Nanobody mutations against the carrier domain of tcpP

The binder covers a patch of helix and loop on the carrier domain of the nonribosomal peptide synthetase tcpP from Claviceps purpurea. The patch mixes aliphatic side chains and exposed backbone with a few charged residues. All structures and binding effects here are computed predictions, not experimental findings.

Target: DHTELVVSQVWREVIGLDEEIALSIDDDFLAIGGNSLRQIAAAQKICSKLGCRVPLSLFITSRSIRSLAASVKKHL

Starting nanobody: QVQLVQSGGGLVQAGGSLRLSCAASVRGSRIYRMGWYRQAPGKQRELVADISRRGTALYADSGKGRFTISRDNAKNTVYLQMNRLKPEDTAVYYCHAFFYSGSIRQAWGQGTQVTVSS

Numbering runs sequentially along each chain, without an antibody scheme. Every mutation is in the binder and is made on the running best, which changes only where stated.

1. Can Arg33Phe+Arg53Trp be made without losing binding? No, predicted binding drops sharply. Arg33 in CDR1 hydrogen-bonds to the backbone of target Ile15, and Arg53 in CDR2 forms a salt bridge with target Asp18. The aromatic variant has no reliable pose, and either lost interaction could be responsible.

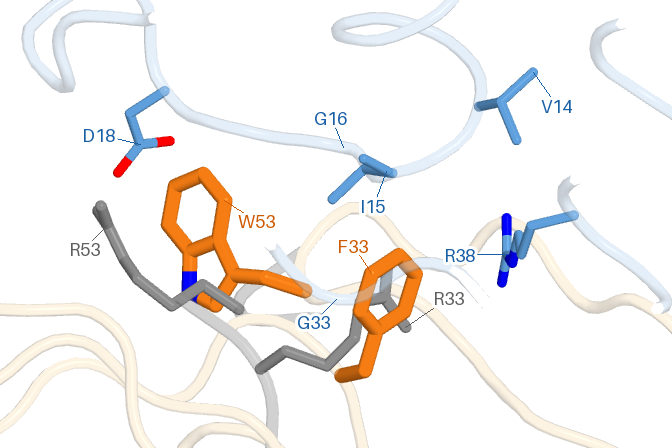
Arg33Phe+Arg53Trp near target Ile15, Asp18 and Arg38, with old side chains gray, new ones orange and target residues blue. Each close-up shows one of several predicted models, with close polar atoms joined by dashes; the text counts only contacts that most of the models share.

2. What is the binding consequence of Tyr100Met? Reduced binding is predicted. Tyr100 in CDR3 rests against target Ile21, and with methionine the model cannot place the binder confidently. A flat ring may cover that side chain better than a flexible chain does.

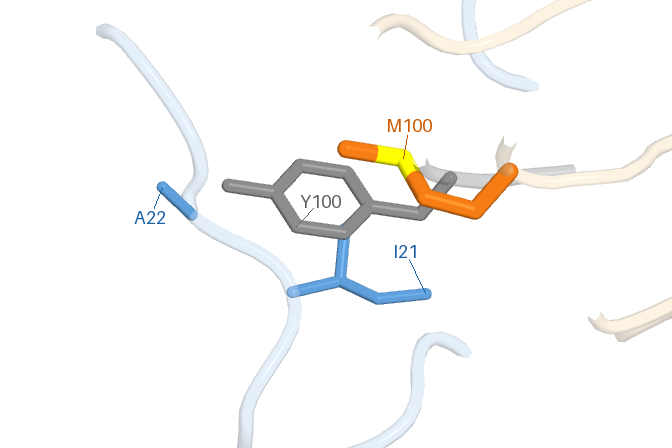
Tyr100Met beside target Ile21 and Ala22.

3. What would you expect Tyr32Gln+Phe98Ile to do to binding strength? Probably very little. In CDR1, Gln32 keeps tyrosine's packing on target Leu17 and Ile21, but trades a hydrogen bond to the target's Ile32 backbone for bonds to its Asp18. In CDR3, Ile98 keeps target Gly33 and loses target Ile32. Gains elsewhere, including framework Leu47 against target Asn35 and Leu37, may compensate.

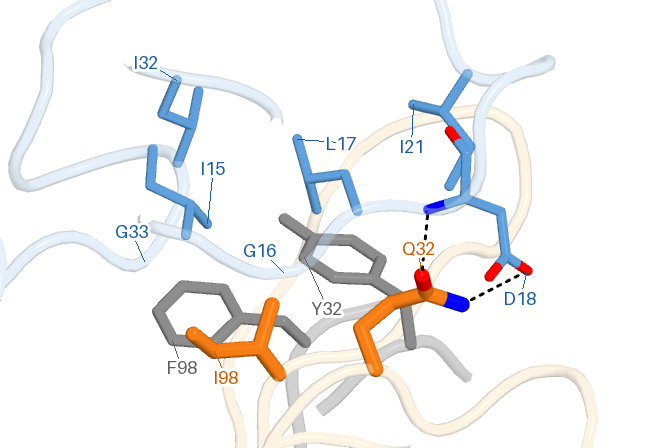
Tyr32Gln+Phe98Ile among target Leu17, Asp18, Ile21, Ile32 and Gly33.

4. Does Tyr32Phe+Asp50Asn sacrifice, preserve or add binding strength? It sacrifices a great deal in the prediction, leaving no dependable pose. Phe32 lacks tyrosine's hydrogen-bonding hydroxyl, and Asn50 in CDR2 lacks the charge for a salt bridge with target Arg38. The two effects cannot be separated here.

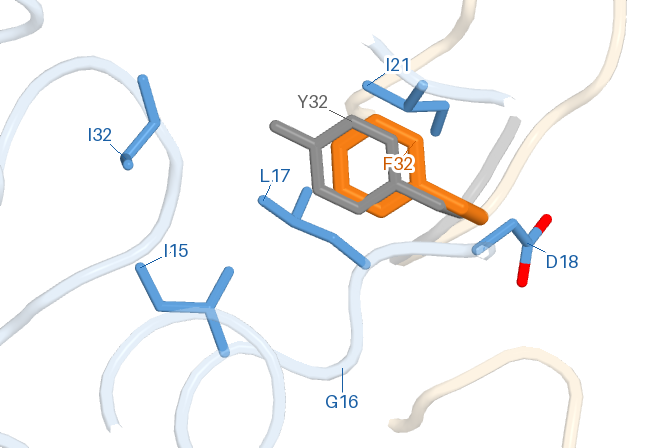
Tyr32Phe, laid onto the earlier pose, near target Leu17, Ile21 and Ile32.

5. What is Ile104Tyr likely to do to binding? Likely enhance it, and this becomes the running best. In CDR3, Ile104 packs against target Ile21 and Ile32. Tyrosine keeps both, reaches target Leu17 and hydrogen-bonds to the backbone of target Ala22. A ring with a polar tip seems to suit a greasy patch edged by backbone. Binder Arg33 also gains a bond to the backbone of target Gly33.

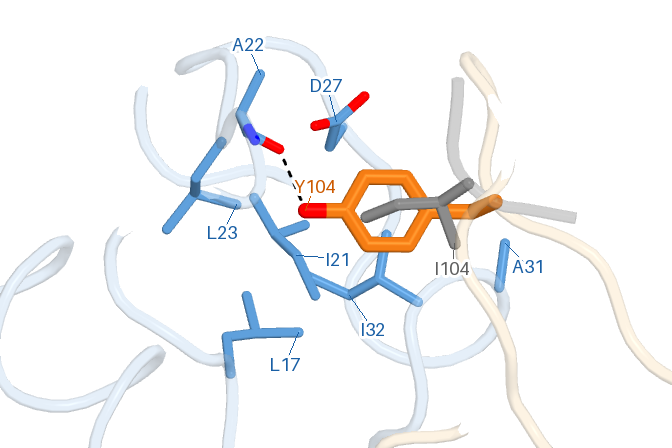
Ile104Tyr among target Leu17, Ile21, Ala22 and Ile32.

6. How would you describe the impact of Leu58Pro+Tyr104Trp on binding? Strongly negative, most likely. Leu58 in CDR2 lies against target Leu37 and Arg38, and the variant has no trustworthy pose. Proline may distort the binder's backbone, or tryptophan may be too bulky to reproduce the fit of Tyr104.

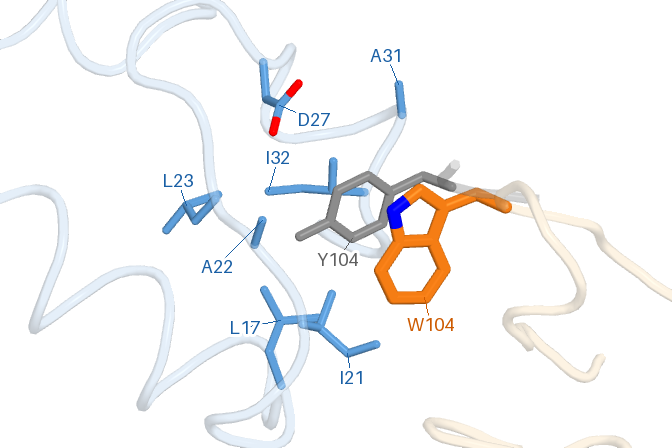
Tyr104Trp near target Leu17, Ile21, Ala22 and Ile32.

7. Can Phe98Ser+Tyr100Phe be made without losing binding? Yes, predicted binding holds about steady. Phe100 still covers target Ile21, suggesting that the ring matters more than the hydroxyl. Ser98 gives up target Ile32 and only grazes target Gly33, while binder Leu47 picks up target Asn35 and Leu37, perhaps offsetting the loss.

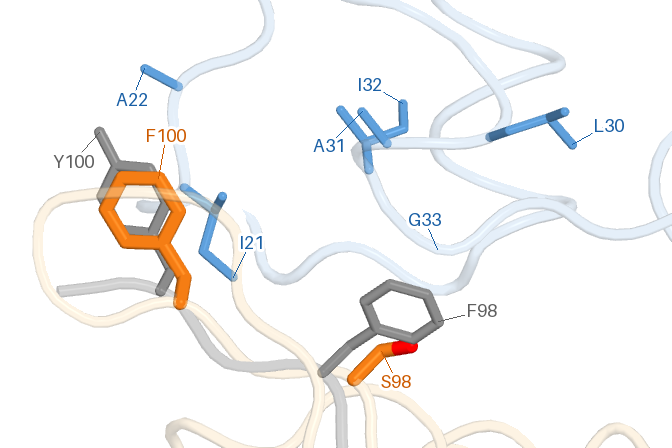
Phe98Ser+Tyr100Phe near target Ile21, Ile32 and Gly33.

8. What is the binding consequence of Asp50Tyr? Greatly reduced binding is predicted. A large neutral ring replaces the carboxylate that pairs with target Arg38, and no convincing pose remains. Lost charge, added bulk or both could explain it.

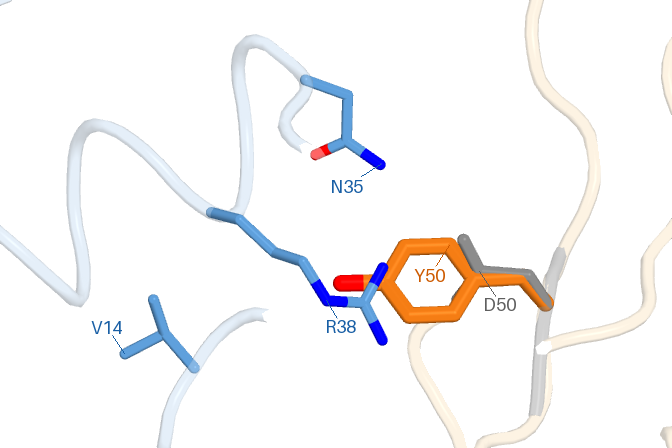
Asp50Tyr, laid onto the earlier pose, near target Asn35 and Arg38.

9. What would you expect Arg33Lys+Gln106Asn to do to binding strength? Probably weaken it greatly. Arg33 bonds to the backbones of target Ile15 and Gly33, whereas Gln106 in CDR3 merely brushes target Ala31. The variant cannot be placed reliably. The likelier cause is lysine, which keeps the charge but lacks arginine's broad hydrogen-bonding head, though it is not tested alone.

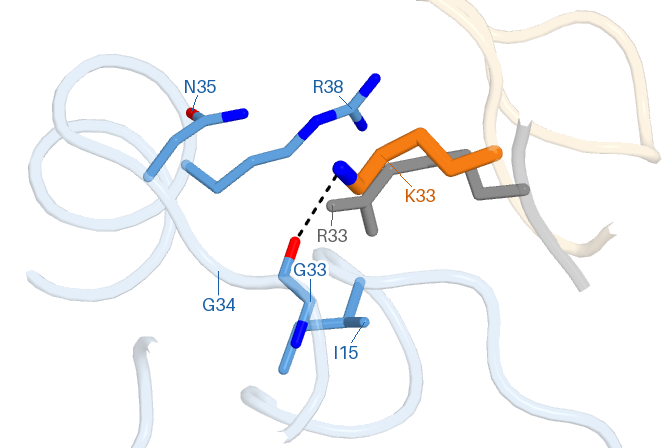
Arg33Lys near target Ile15, Gly33 and Arg38.

10. Does Asp50Asn sacrifice, preserve or add binding strength? It sacrifices much of the predicted strength, and the pose becomes uncertain. Asparagine is nearly the size of aspartate, so the missing charge opposite target Arg38 is the probable cause. This mutation alone could account for trial 4.

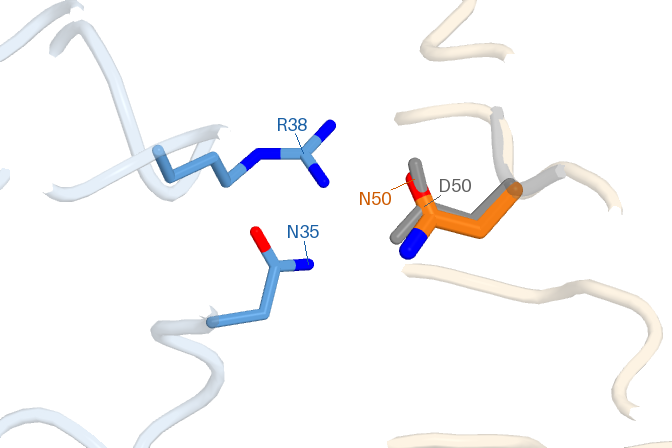
Asp50Asn, laid onto the earlier pose, beside target Asn35 and Arg38.

11. What is Arg53Lys+Phe98Trp likely to do to binding? Likely enhance it, and both mutations join the running best. By now Arg53 makes only glancing contact with target Asp18, as does lysine. Trp98 keeps target Ile32 and Gly33 and extends to target Ala31, although binder Arg33 loses its hold on target Gly33. The wider ring may help, but its share is not isolated.

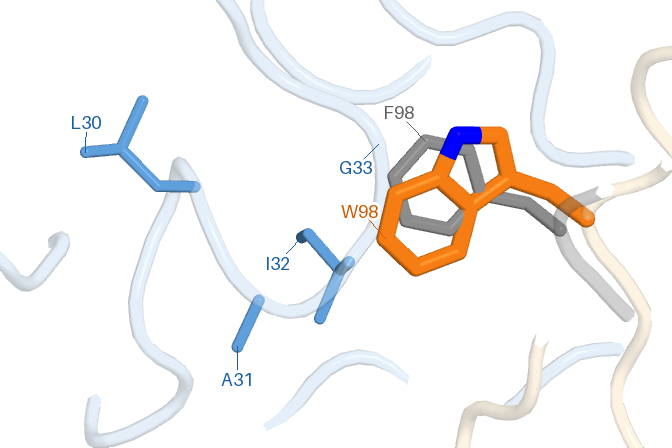
Phe98Trp against target Ala31, Ile32 and Gly33.

12. How would you describe the impact of Arg30Asn+Asp50Ile on binding? Strongly negative, most likely. Arg30 in CDR1 pairs with target Asp18 and packs on target Glu20 and Ile21. Both its salt bridge and that of Asp50 are removed, and no credible pose results. Since losing Asp50 is already costly, this says little about position 30.

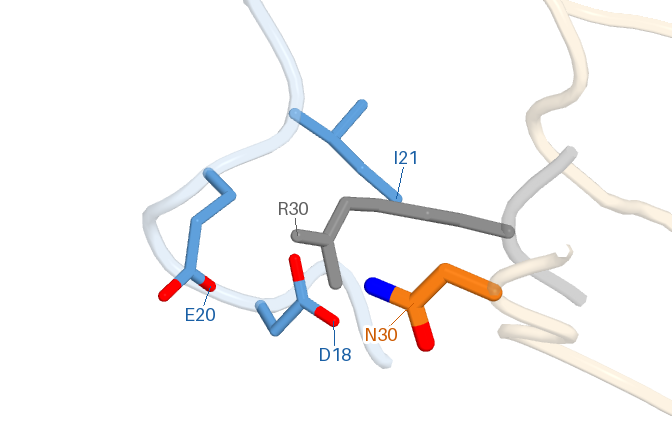
Arg30Asn, laid onto the earlier pose, near target Asp18, Glu20 and Ile21.

13. Can Leu58Lys+Tyr104His be made without losing binding? Yes, predicted binding improves, and both mutations are carried forward. Lys58 packs on target Leu37 and Arg38 as leucine does, presumably through its hydrocarbon stem. His104 loses target Ile21 but keeps Leu17, Ile32 and the bond to the Ala22 backbone. Binder Arg33 regains its bond to target Gly33. These contacts do not clearly explain the gain or assign it to either mutation.

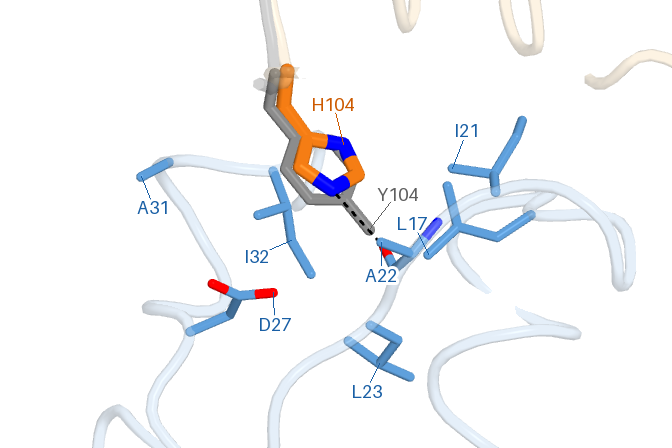
Tyr104His among target Leu17, Ile21, Ala22 and Ile32.

14. What is the binding consequence of Arg30Pro+Arg33Lys? Greatly reduced binding is predicted, with no reliable pose. Proline cannot keep the salt bridges that Arg30 now makes with target Asp18 and Glu20, and may bend CDR1. Lysine may be unable to bridge the target's Ile15 and Gly33 backbones. Either could suffice.

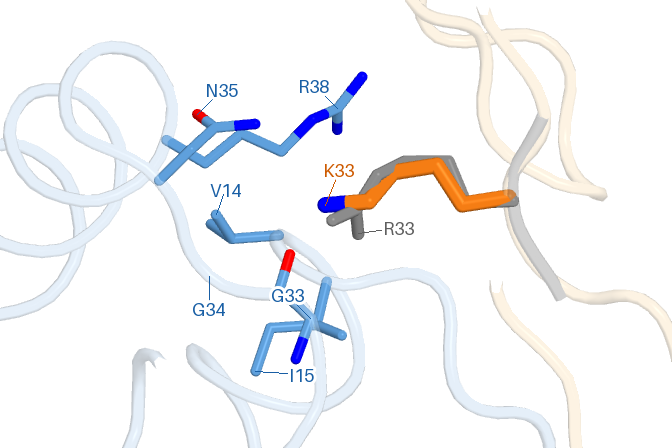
Arg33Lys, laid onto the earlier pose, near target Ile15, Gly33 and Arg38.

15. What would you expect Arg33Tyr+His104Ile to do to binding strength? Probably weaken it greatly, and the binder has no settled placement. Tyrosine is unlikely to reproduce the backbone bonds of Arg33, and the isoleucine side chain cannot bond to target Ala22. Removing a positive charge near target Arg38 appears not to compensate.

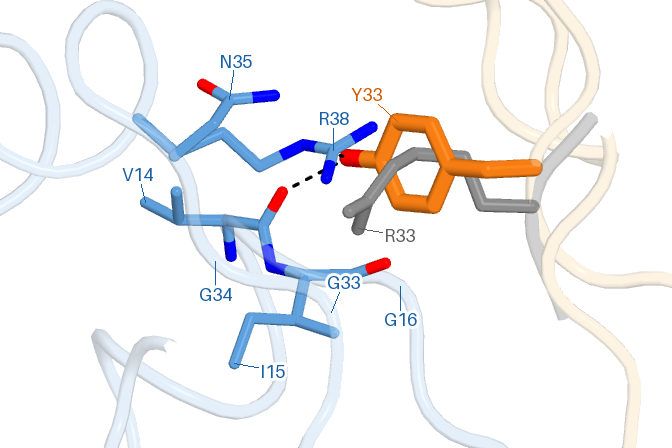
Arg33Tyr near target Ile15, Gly33 and Arg38.

16. Does Lys53Pro sacrifice, preserve or add binding strength? A large sacrifice is predicted, with no dependable pose. Lys53 scarcely reaches target Asp18, so direct contacts do not explain this. Proline might reshape CDR2, or the positive charge might matter at a distance.

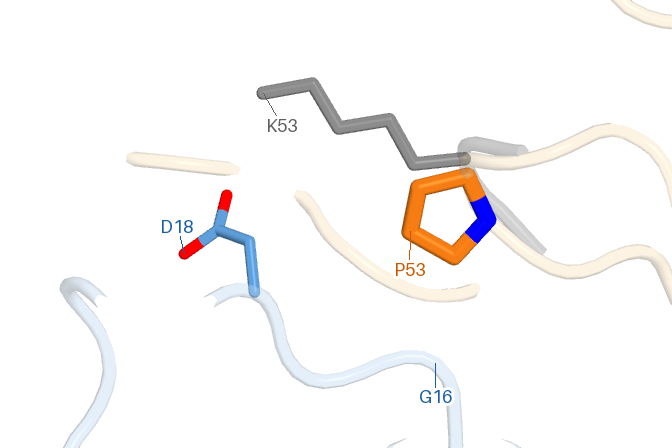
Lys53Pro, laid onto the earlier pose, near target Gly16 and Asp18.

17. What is Trp98Val+His104Ile likely to do to binding? Likely diminish it greatly. Val98 keeps only target Gly33, losing Ala31 and Ile32. Ile104 regains target Ile21 but forfeits the bond to target Ala22, and CDR1 loses some packing. New bonds from binder Gln106 to the backbones of target Leu30 and Ala31 seem insufficient. Small residues at 98 are tolerated in trials 3 and 7, so the loss may reflect position 104 or the combination.

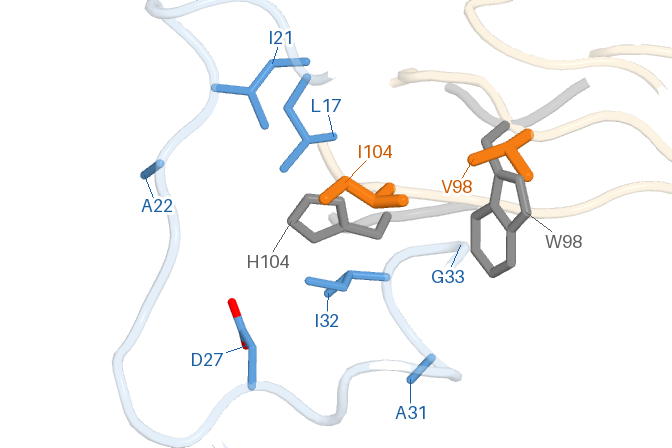
Trp98Val+His104Ile near target Leu17, Ile21, Ala22, Ala31, Ile32 and Gly33.

18. How would you describe the impact of Lys53Leu on binding? Strongly negative, most likely, with an uncertain pose. The faint contact of Lys53 with target Asp18 again offers little explanation. Leucine lacks proline's backbone constraint, so the loss they share, a positive charge near an acidic loop, is a plausible common cause.

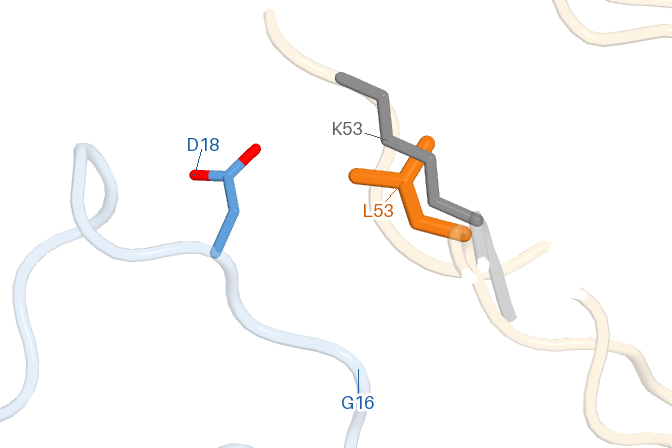
Lys53Leu, laid onto the earlier pose, near target Gly16 and Asp18.

The overall best is the design from trial 13, carrying Arg53Lys+Leu58Lys+Phe98Trp+Ile104His. It is predicted to bind far better than the start, though its modelled interface is only moderately confident.

Final nanobody: QVQLVQSGGGLVQAGGSLRLSCAASVRGSRIYRMGWYRQAPGKQRELVADISKRGTAKYADSGKGRFTISRDNAKNTVYLQMNRLKPEDTAVYYCHAWFYSGSHRQAWGQGTQVTVSS

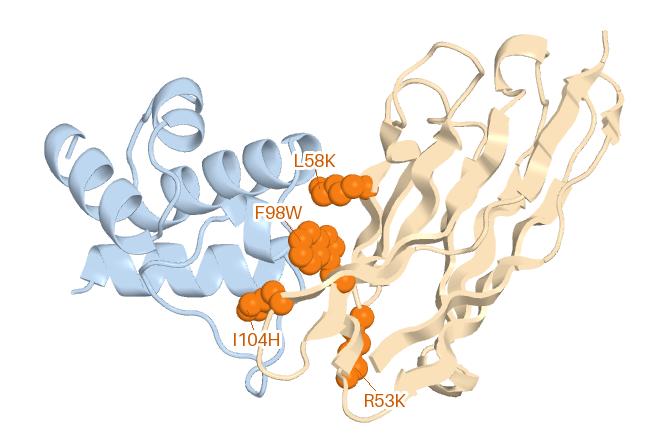
The final complex, with the target pale blue, the binder pale orange and side chains that differ from the start as orange spheres.

The predictions favor a binder that meets the target's charges on both sides of its hydrophobic patch. The clearest preference is for Asp50 opposite target Arg38. Toward target Asp18 and Glu20, they favor arginine or lysine at 53 and retain Arg30. They also favor Arg33 for bonding to the target's backbone, although positions 30 and 33 are only ever changed alongside others.

Over target Leu17, Ile21 and Ile32, the predictions favor rings: histidine or tyrosine at 104, able to bond to the target's Ala22 backbone, and tyrosine or phenylalanine at 100. The best design also has Tyr32, Trp98 and Lys58, but these positions accept alternatives in some combinations. The changes to avoid are neutral residues at 50, leucine or proline at 53, methionine at 100 and, less certainly, any replacement of Arg33 or a return to isoleucine at 104.